# Nanobody mutations against a Paraburkholderia tropica response regulator

The target was a response regulator from Paraburkholderia tropica, possibly a single domain of it.

Target sequence: MPRVLVVDDLAAARQAIVALLALEGFDVRAAASGPEAVDLVREWPPHVVVLDVTMPEHDGFAVAAVLRGLRSTAEAVIVATTGYDIDELKAKGPLENFDALFLKGEDGALLTTLIRTAIVQKGEAA

Starting nanobody (each chain numbered sequentially): QVQLVESGGGLVQPGGSLRLSCAASGFTISTYLMGWYRQAPGKQRELVARFLLGGPAKYADSVKGRFTISGDNAKNTVYLQMNSLKPEDTAVYYCNAINLLLLDAGGGFDYWGQGTQVTVSS

Every structure and binding outcome described here was computed rather than measured.

## CDR3 and the target's last helix

In the first trial, L103N looked like a wash in silico. The binder's Leu103, in CDR3, had rested against target Asp99, Gln121 and Lys122, whereas asparagine hydrogen-bonded to Gln121. A polar contact may have roughly repaid the lost packing among these polar neighbours. The starting design stayed.

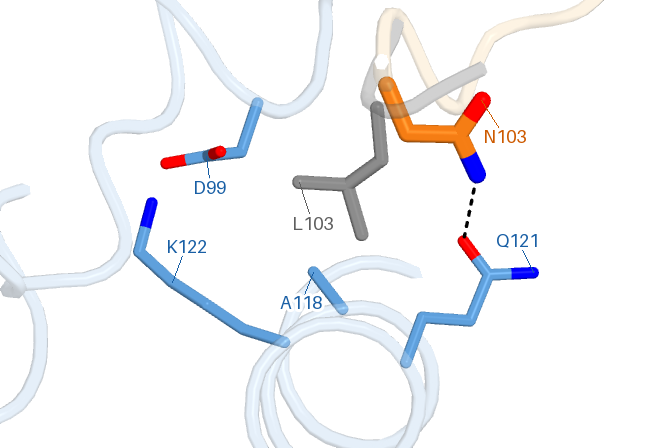
L103N near target Asp99, Gln121 and Lys122, with the old side chain in gray, the new one in orange and target residues in blue. The close-ups each come from a single predicted structure, whose polar contacts are dashed; the discussion ignores those that don't recur across predictions.

With L52Y engineered into the binder, the target was predicted to find it a tighter partner. Both leucine and tyrosine at this CDR2 position packed against target Leu110, on the last helix. The partner was unchanged, but the broader ring may have covered it better. This became the best design so far.

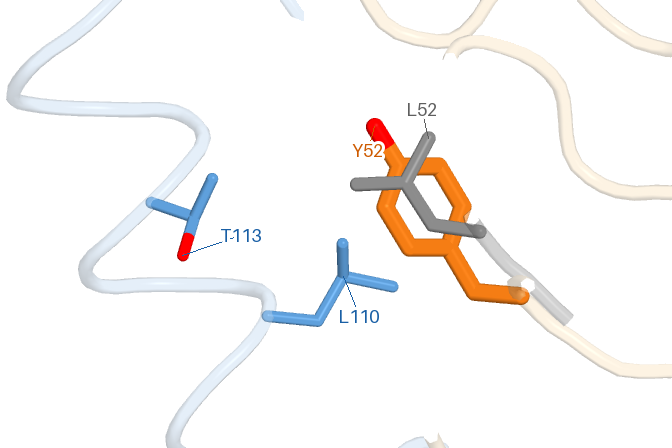
L52Y beside target Leu110 and Thr113.

## Around target Glu106

Applied to this binder, L33S was predicted to be detrimental and was dropped. Leu33, in CDR1, had only grazed target Leu103 and Glu106, and serine made no lasting contact. The salt bridge from binder Arg50 to Glu106 also disappeared, suggesting that the leucine helped hold the arginine in place.

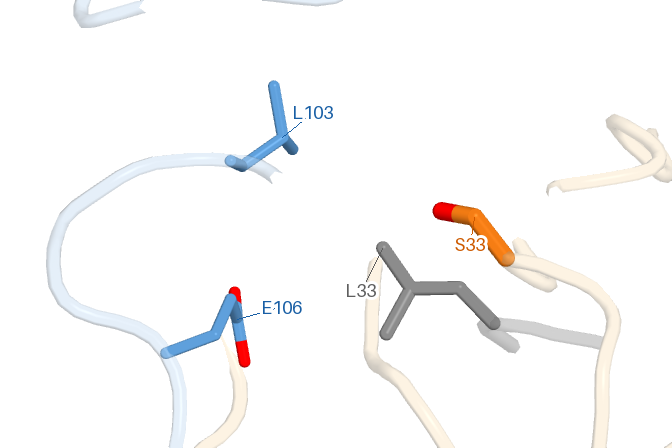
L33S near target Leu103 and Glu106.

Compared with the best design so far, R50Q produced looser predicted binding. Arg50, in CDR2, had paired its positive charge with target Glu106, while the shorter, neutral glutamine hardly reached that residue. Losing the salt bridge was the likely cost, and arginine stayed.

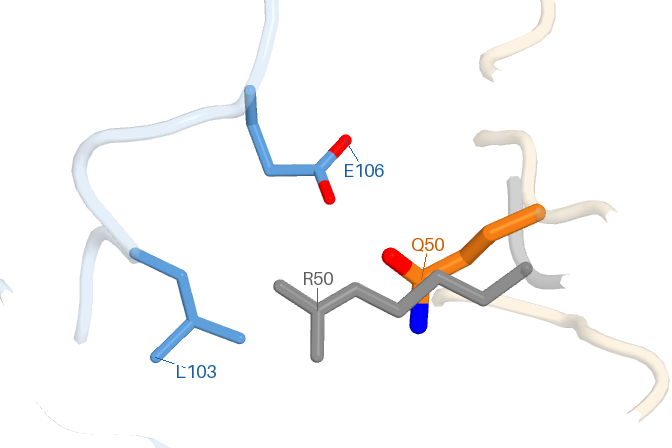
R50Q near target Leu103 and Glu106.

## The hydrophobic face under CDR2 and CDR3

The short version for Y52D/F109Y was a prediction of much worse binding. Binder Tyr52 had covered target Leu110, and Phe109, in CDR3, had lain against target Ile86, Lys90 and Leu95. The mutant could not be docked with confidence, so its contacts were unknown. A carboxylate beside Leu110 was a plausible liability, but the trial could not separate the mutations, and neither was kept.

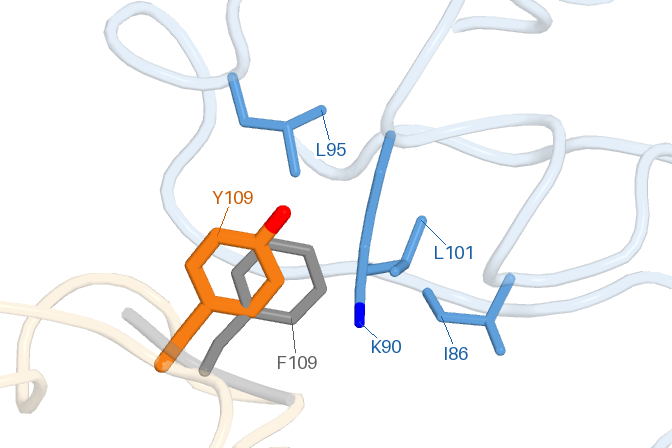
F109Y among target Ile86, Lys90, Leu95 and Leu101.

Checked in silico, L103A/F109L made little difference and was not adopted. Alanine gave up binder Leu103's packing on target Gln121 and just brushed Asp99. Leucine at 109 retained the ring's contacts with target Ile86, Lys90 and Leu95. Position 103 again seemed tolerant, and an aromatic ring did not appear essential at 109.

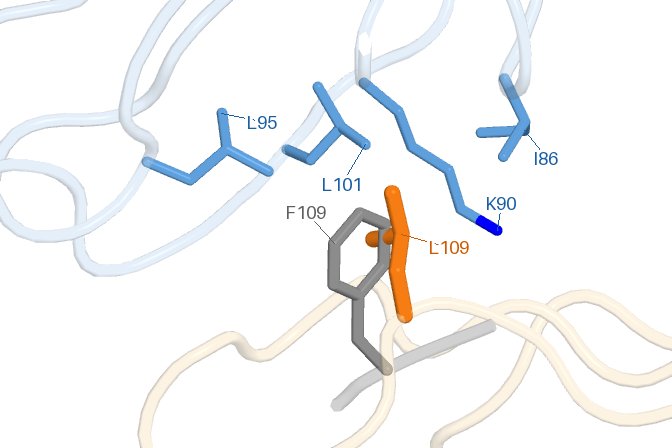
F109L among target Ile86, Lys90, Leu95 and Leu101.

L101H was expected to make the binder a looser partner. Its Leu101, in CDR3, had fitted against target Leu114, Thr117 and Ala118 along the last helix. Histidine lost the Ala118 contact, and its polar ring probably suited this largely nonpolar surface less well. Leucine stayed.

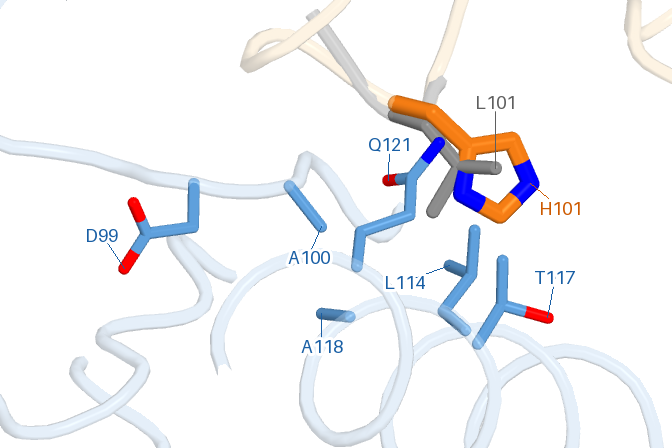
L101H beside target Leu114, Thr117 and Ala118.

## CDR2 and the start of the last helix

G55Y was predicted to be beneficial for binding. Gly55, in CDR2, had made no steady contact. Tyrosine spread across target Asp107, Ala109 and Leu110 and hydrogen-bonded to Thr113. Its ring and hydroxyl apparently suited a surface offering both nonpolar carbon and a polar partner, and the mutation was carried forward.

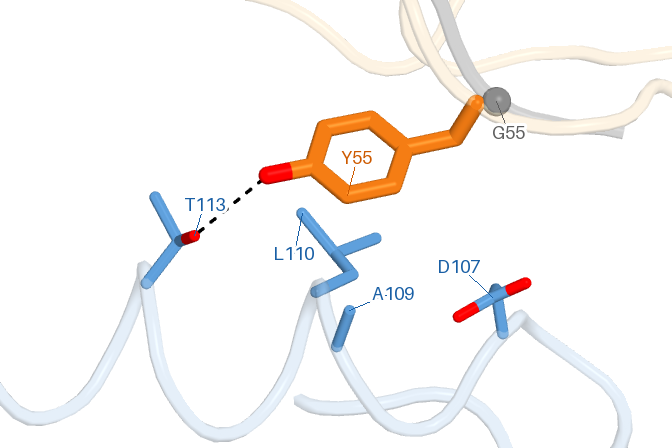
G55Y with target Asp107, Ala109, Leu110 and Thr113.

Against the new best design so far, R50L/Y52Q produced far looser modelled binding and was rejected. Leucine at binder position 50 packed on target Tyr84 in place of the Glu106 salt bridge. Glutamine at 52 no longer held target Leu110. Either loss could have contributed.

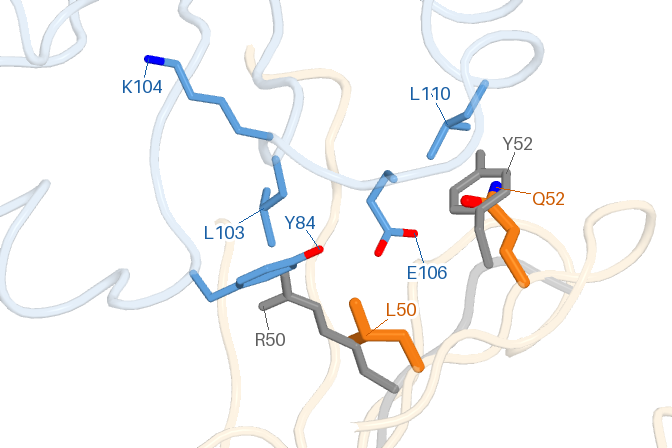
R50L/Y52Q near target Tyr84, Glu106 and Leu110.

## CDR3 near target Ile86

For Y52G/F109V, the verdict was likely much worse binding. Glycine removed binder Tyr52's contact with target Leu110, although binder Leu53 picked up that residue. Valine at 109 kept target Ile86 and Lys90 but fell short of Leu95. Binder Leu102 also lost its backbone hydrogen bond to target Asp99, suggesting that CDR3 had shifted. Both mutations were discarded.

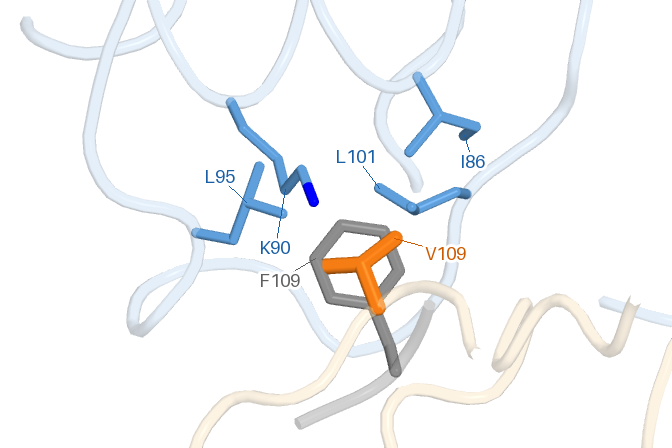
F109V near target Ile86, Lys90 and Leu95.

In silico, L100T/F109P looked like a large downgrade and was set aside. Threonine at binder position 100, in CDR3, preserved the backbone hydrogen bond to target Leu101 and the packing on Leu114, but stopped packing on Leu101. Proline at 109 still met target Ile86, Lys90 and Leu95. Reduced hydrophobic burial at 100, a loop constrained by proline, or both could have been responsible.

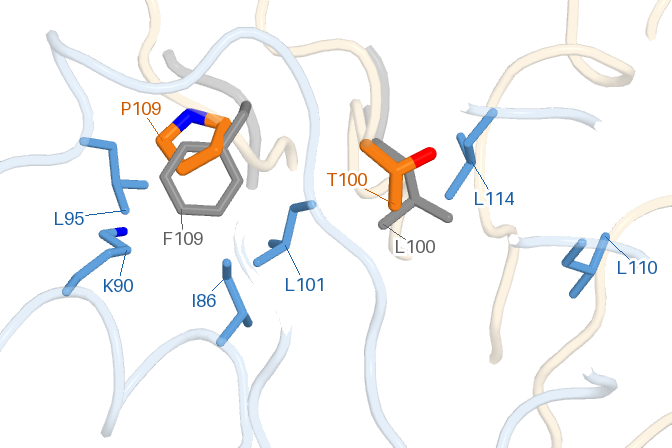
L100T/F109P with target Ile86, Lys90, Leu95, Leu101 and Leu114.

## The flanks of the interface

With K58L, the target was predicted to find the binder a tighter partner. Lysine and leucine at this CDR2 position both only skimmed target Gly105 and Glu106. Elsewhere, binder Asp110 gained packing on target Lys90, but the local contacts did not explain the improvement. Leu58 joined the best design so far.

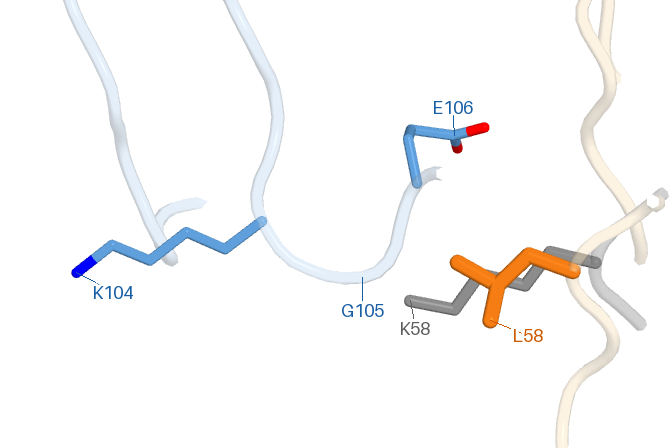
K58L near target Lys104, Gly105 and Glu106.

Y52I/F109D was predicted to be strongly detrimental. Isoleucine at binder position 52 still packed on target Leu110. Aspartate at 109, however, gave up the ring's packing on target Ile86, Lys90, Leu95 and Leu101, and scarcely touched Lys90. New CDR3 hydrogen bonds to target Gln121 and Lys90 did not rescue the design. A charge in a hydrophobic site was the likelier problem, though it was not tested alone, and the pair was dropped.

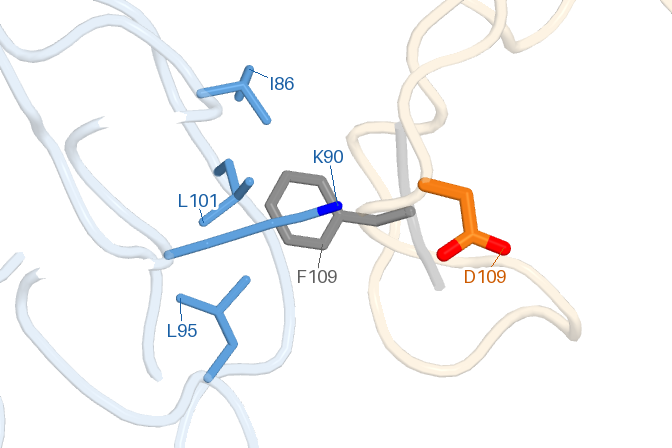
F109D among target Ile86, Lys90, Leu95 and Leu101.

Relative to the best design so far, P56M produced much looser computed binding. Pro56, in CDR2, had sat against target Asp107, whereas methionine made only glancing contact with Glu106 and Asp107. Binder Leu103 also lost a backbone hydrogen bond to target Asp99. Proline's rigidity may have shaped CDR2 for docking, and it was retained.

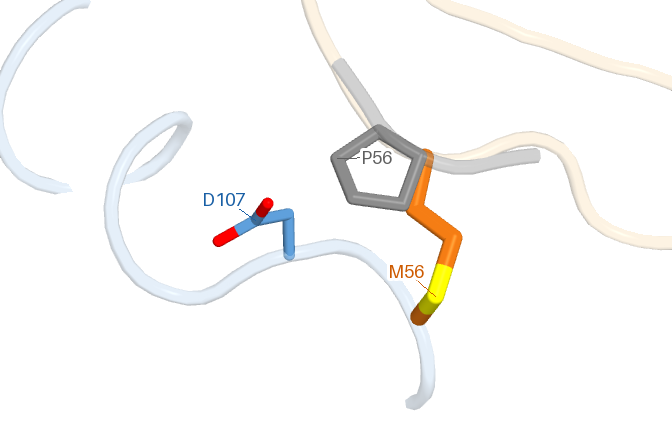
P56M beside target Asp107.

## Along the last helix

The short version for Y55S was likely worse binding. Serine lost binder Tyr55's packing on target Ala109 and Leu110, as well as its hydrogen bond to Thr113. A hydroxyl on so short a side chain apparently could not reach the helix. Tyrosine stayed.

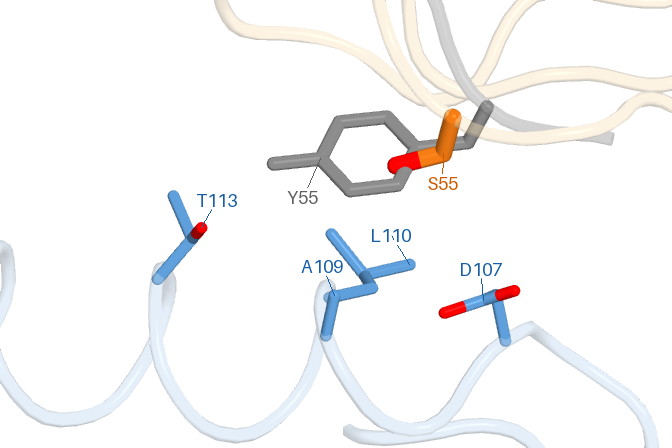
Y55S near target Ala109, Leu110 and Thr113.

Checked in silico, L101G looked like a major downgrade and was rejected. Glycine abandoned binder Leu101's contacts with target Leu114 and Thr117 and only grazed Asp99 and Ala100. Neighbouring binder Leu102 lost its packing on target Phe98 and Asp99. Together with the histidine result, this suggested that a bulky nonpolar side chain anchored the loop here.

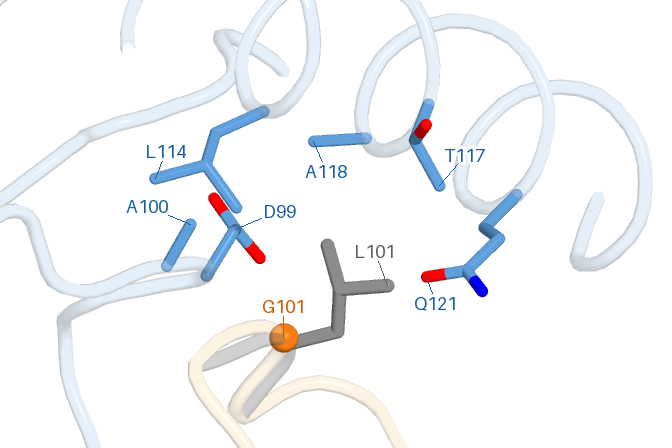
L101G near target Asp99, Ala100, Leu114 and Thr117.

## Positions across the three loops

T31D/F109Y was expected to make the binder a tighter partner. Neither threonine nor aspartate at 31, in CDR1, made steady contact. Tyrosine at 109 kept target Ile86, Leu95 and Leu101 but released Lys90, and the binder's framework Trp112 gained contact with Ile86. Neither mutation could be credited alone, although tyrosine's acceptability here pointed to Asp52 as the trouble in Y52D/F109Y. Both were carried forward.

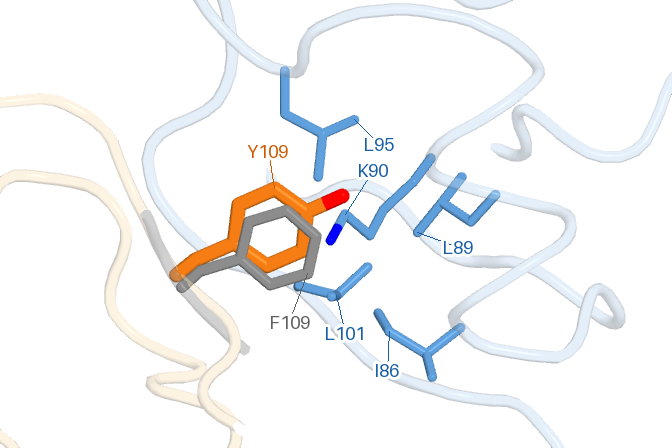
F109Y among target Ile86, Lys90, Leu95 and Leu101.

Applied to this new binder, Y55V was predicted to be highly detrimental and was not kept. Valine still packed on target Asp107, Ala109 and Leu110 but could not hydrogen-bond to Thr113. Farther away, binder Arg45 lost its salt bridge to target Asp87, and binder Leu102 lost its backbone bond to target Asp99. Serine had also lost the Thr113 bond, so the larger penalty here may have involved valine's branched shape disturbing the loop and the overall fit.

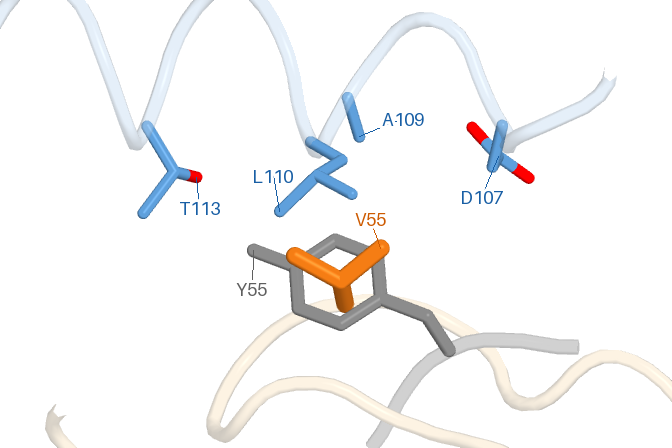
Y55V with target Asp107, Ala109, Leu110 and Thr113.

## What the target wants from a binder

The best design overall carried T31D/L52Y/G55Y/K58L/F109Y. It had a confidently modelled interface and was predicted to bind far better than the starting nanobody.

Final sequence: QVQLVESGGGLVQPGGSLRLSCAASGFTISDYLMGWYRQAPGKQRELVARFYLGYPALYADSVKGRFTISGDNAKNTVYLQMNSLKPEDTAVYYCNAINLLLLDAGGGYDYWGQGTQVTVSS

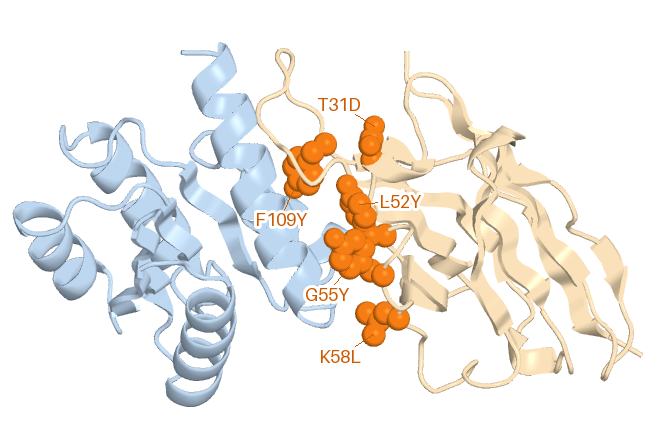
The whole final complex, with the target in pale blue, the binder in pale orange and side chains that differ from the start as orange spheres.

The predictions favored a hydrophobic CDR3 with leucines at 100, 101 and 102. These covered target Leu95, Leu101, Leu114 and their neighbours, while backbone hydrogen bonds tied the loop to target Asp99 and Leu101. Binder position 109 suited a large nonpolar or aromatic side chain against target Ile86 and Leu95, whereas binder position 103 tolerated smaller or polar residues.

In CDR2, the predictions favored Tyr52 over target Leu110, Tyr55 reaching target Thr113, and Pro56 against target Asp107. They also favored Arg50 paired with target Glu106, with binder Leu33 in apparent support. Leu58 was preferred for unclear reasons, and the contribution of Asp31 remained unresolved.

The changes to avoid were those that removed the Arg50 charge, replaced Pro56 with a flexible methionine, shrank binder positions 33 or 55, or put glycine or histidine at binder position 101. Small or polar residues at binder positions 52 and 100, and aspartate, valine or proline at 109, also appeared in designs with much weaker predicted binding, though only as parts of double mutations.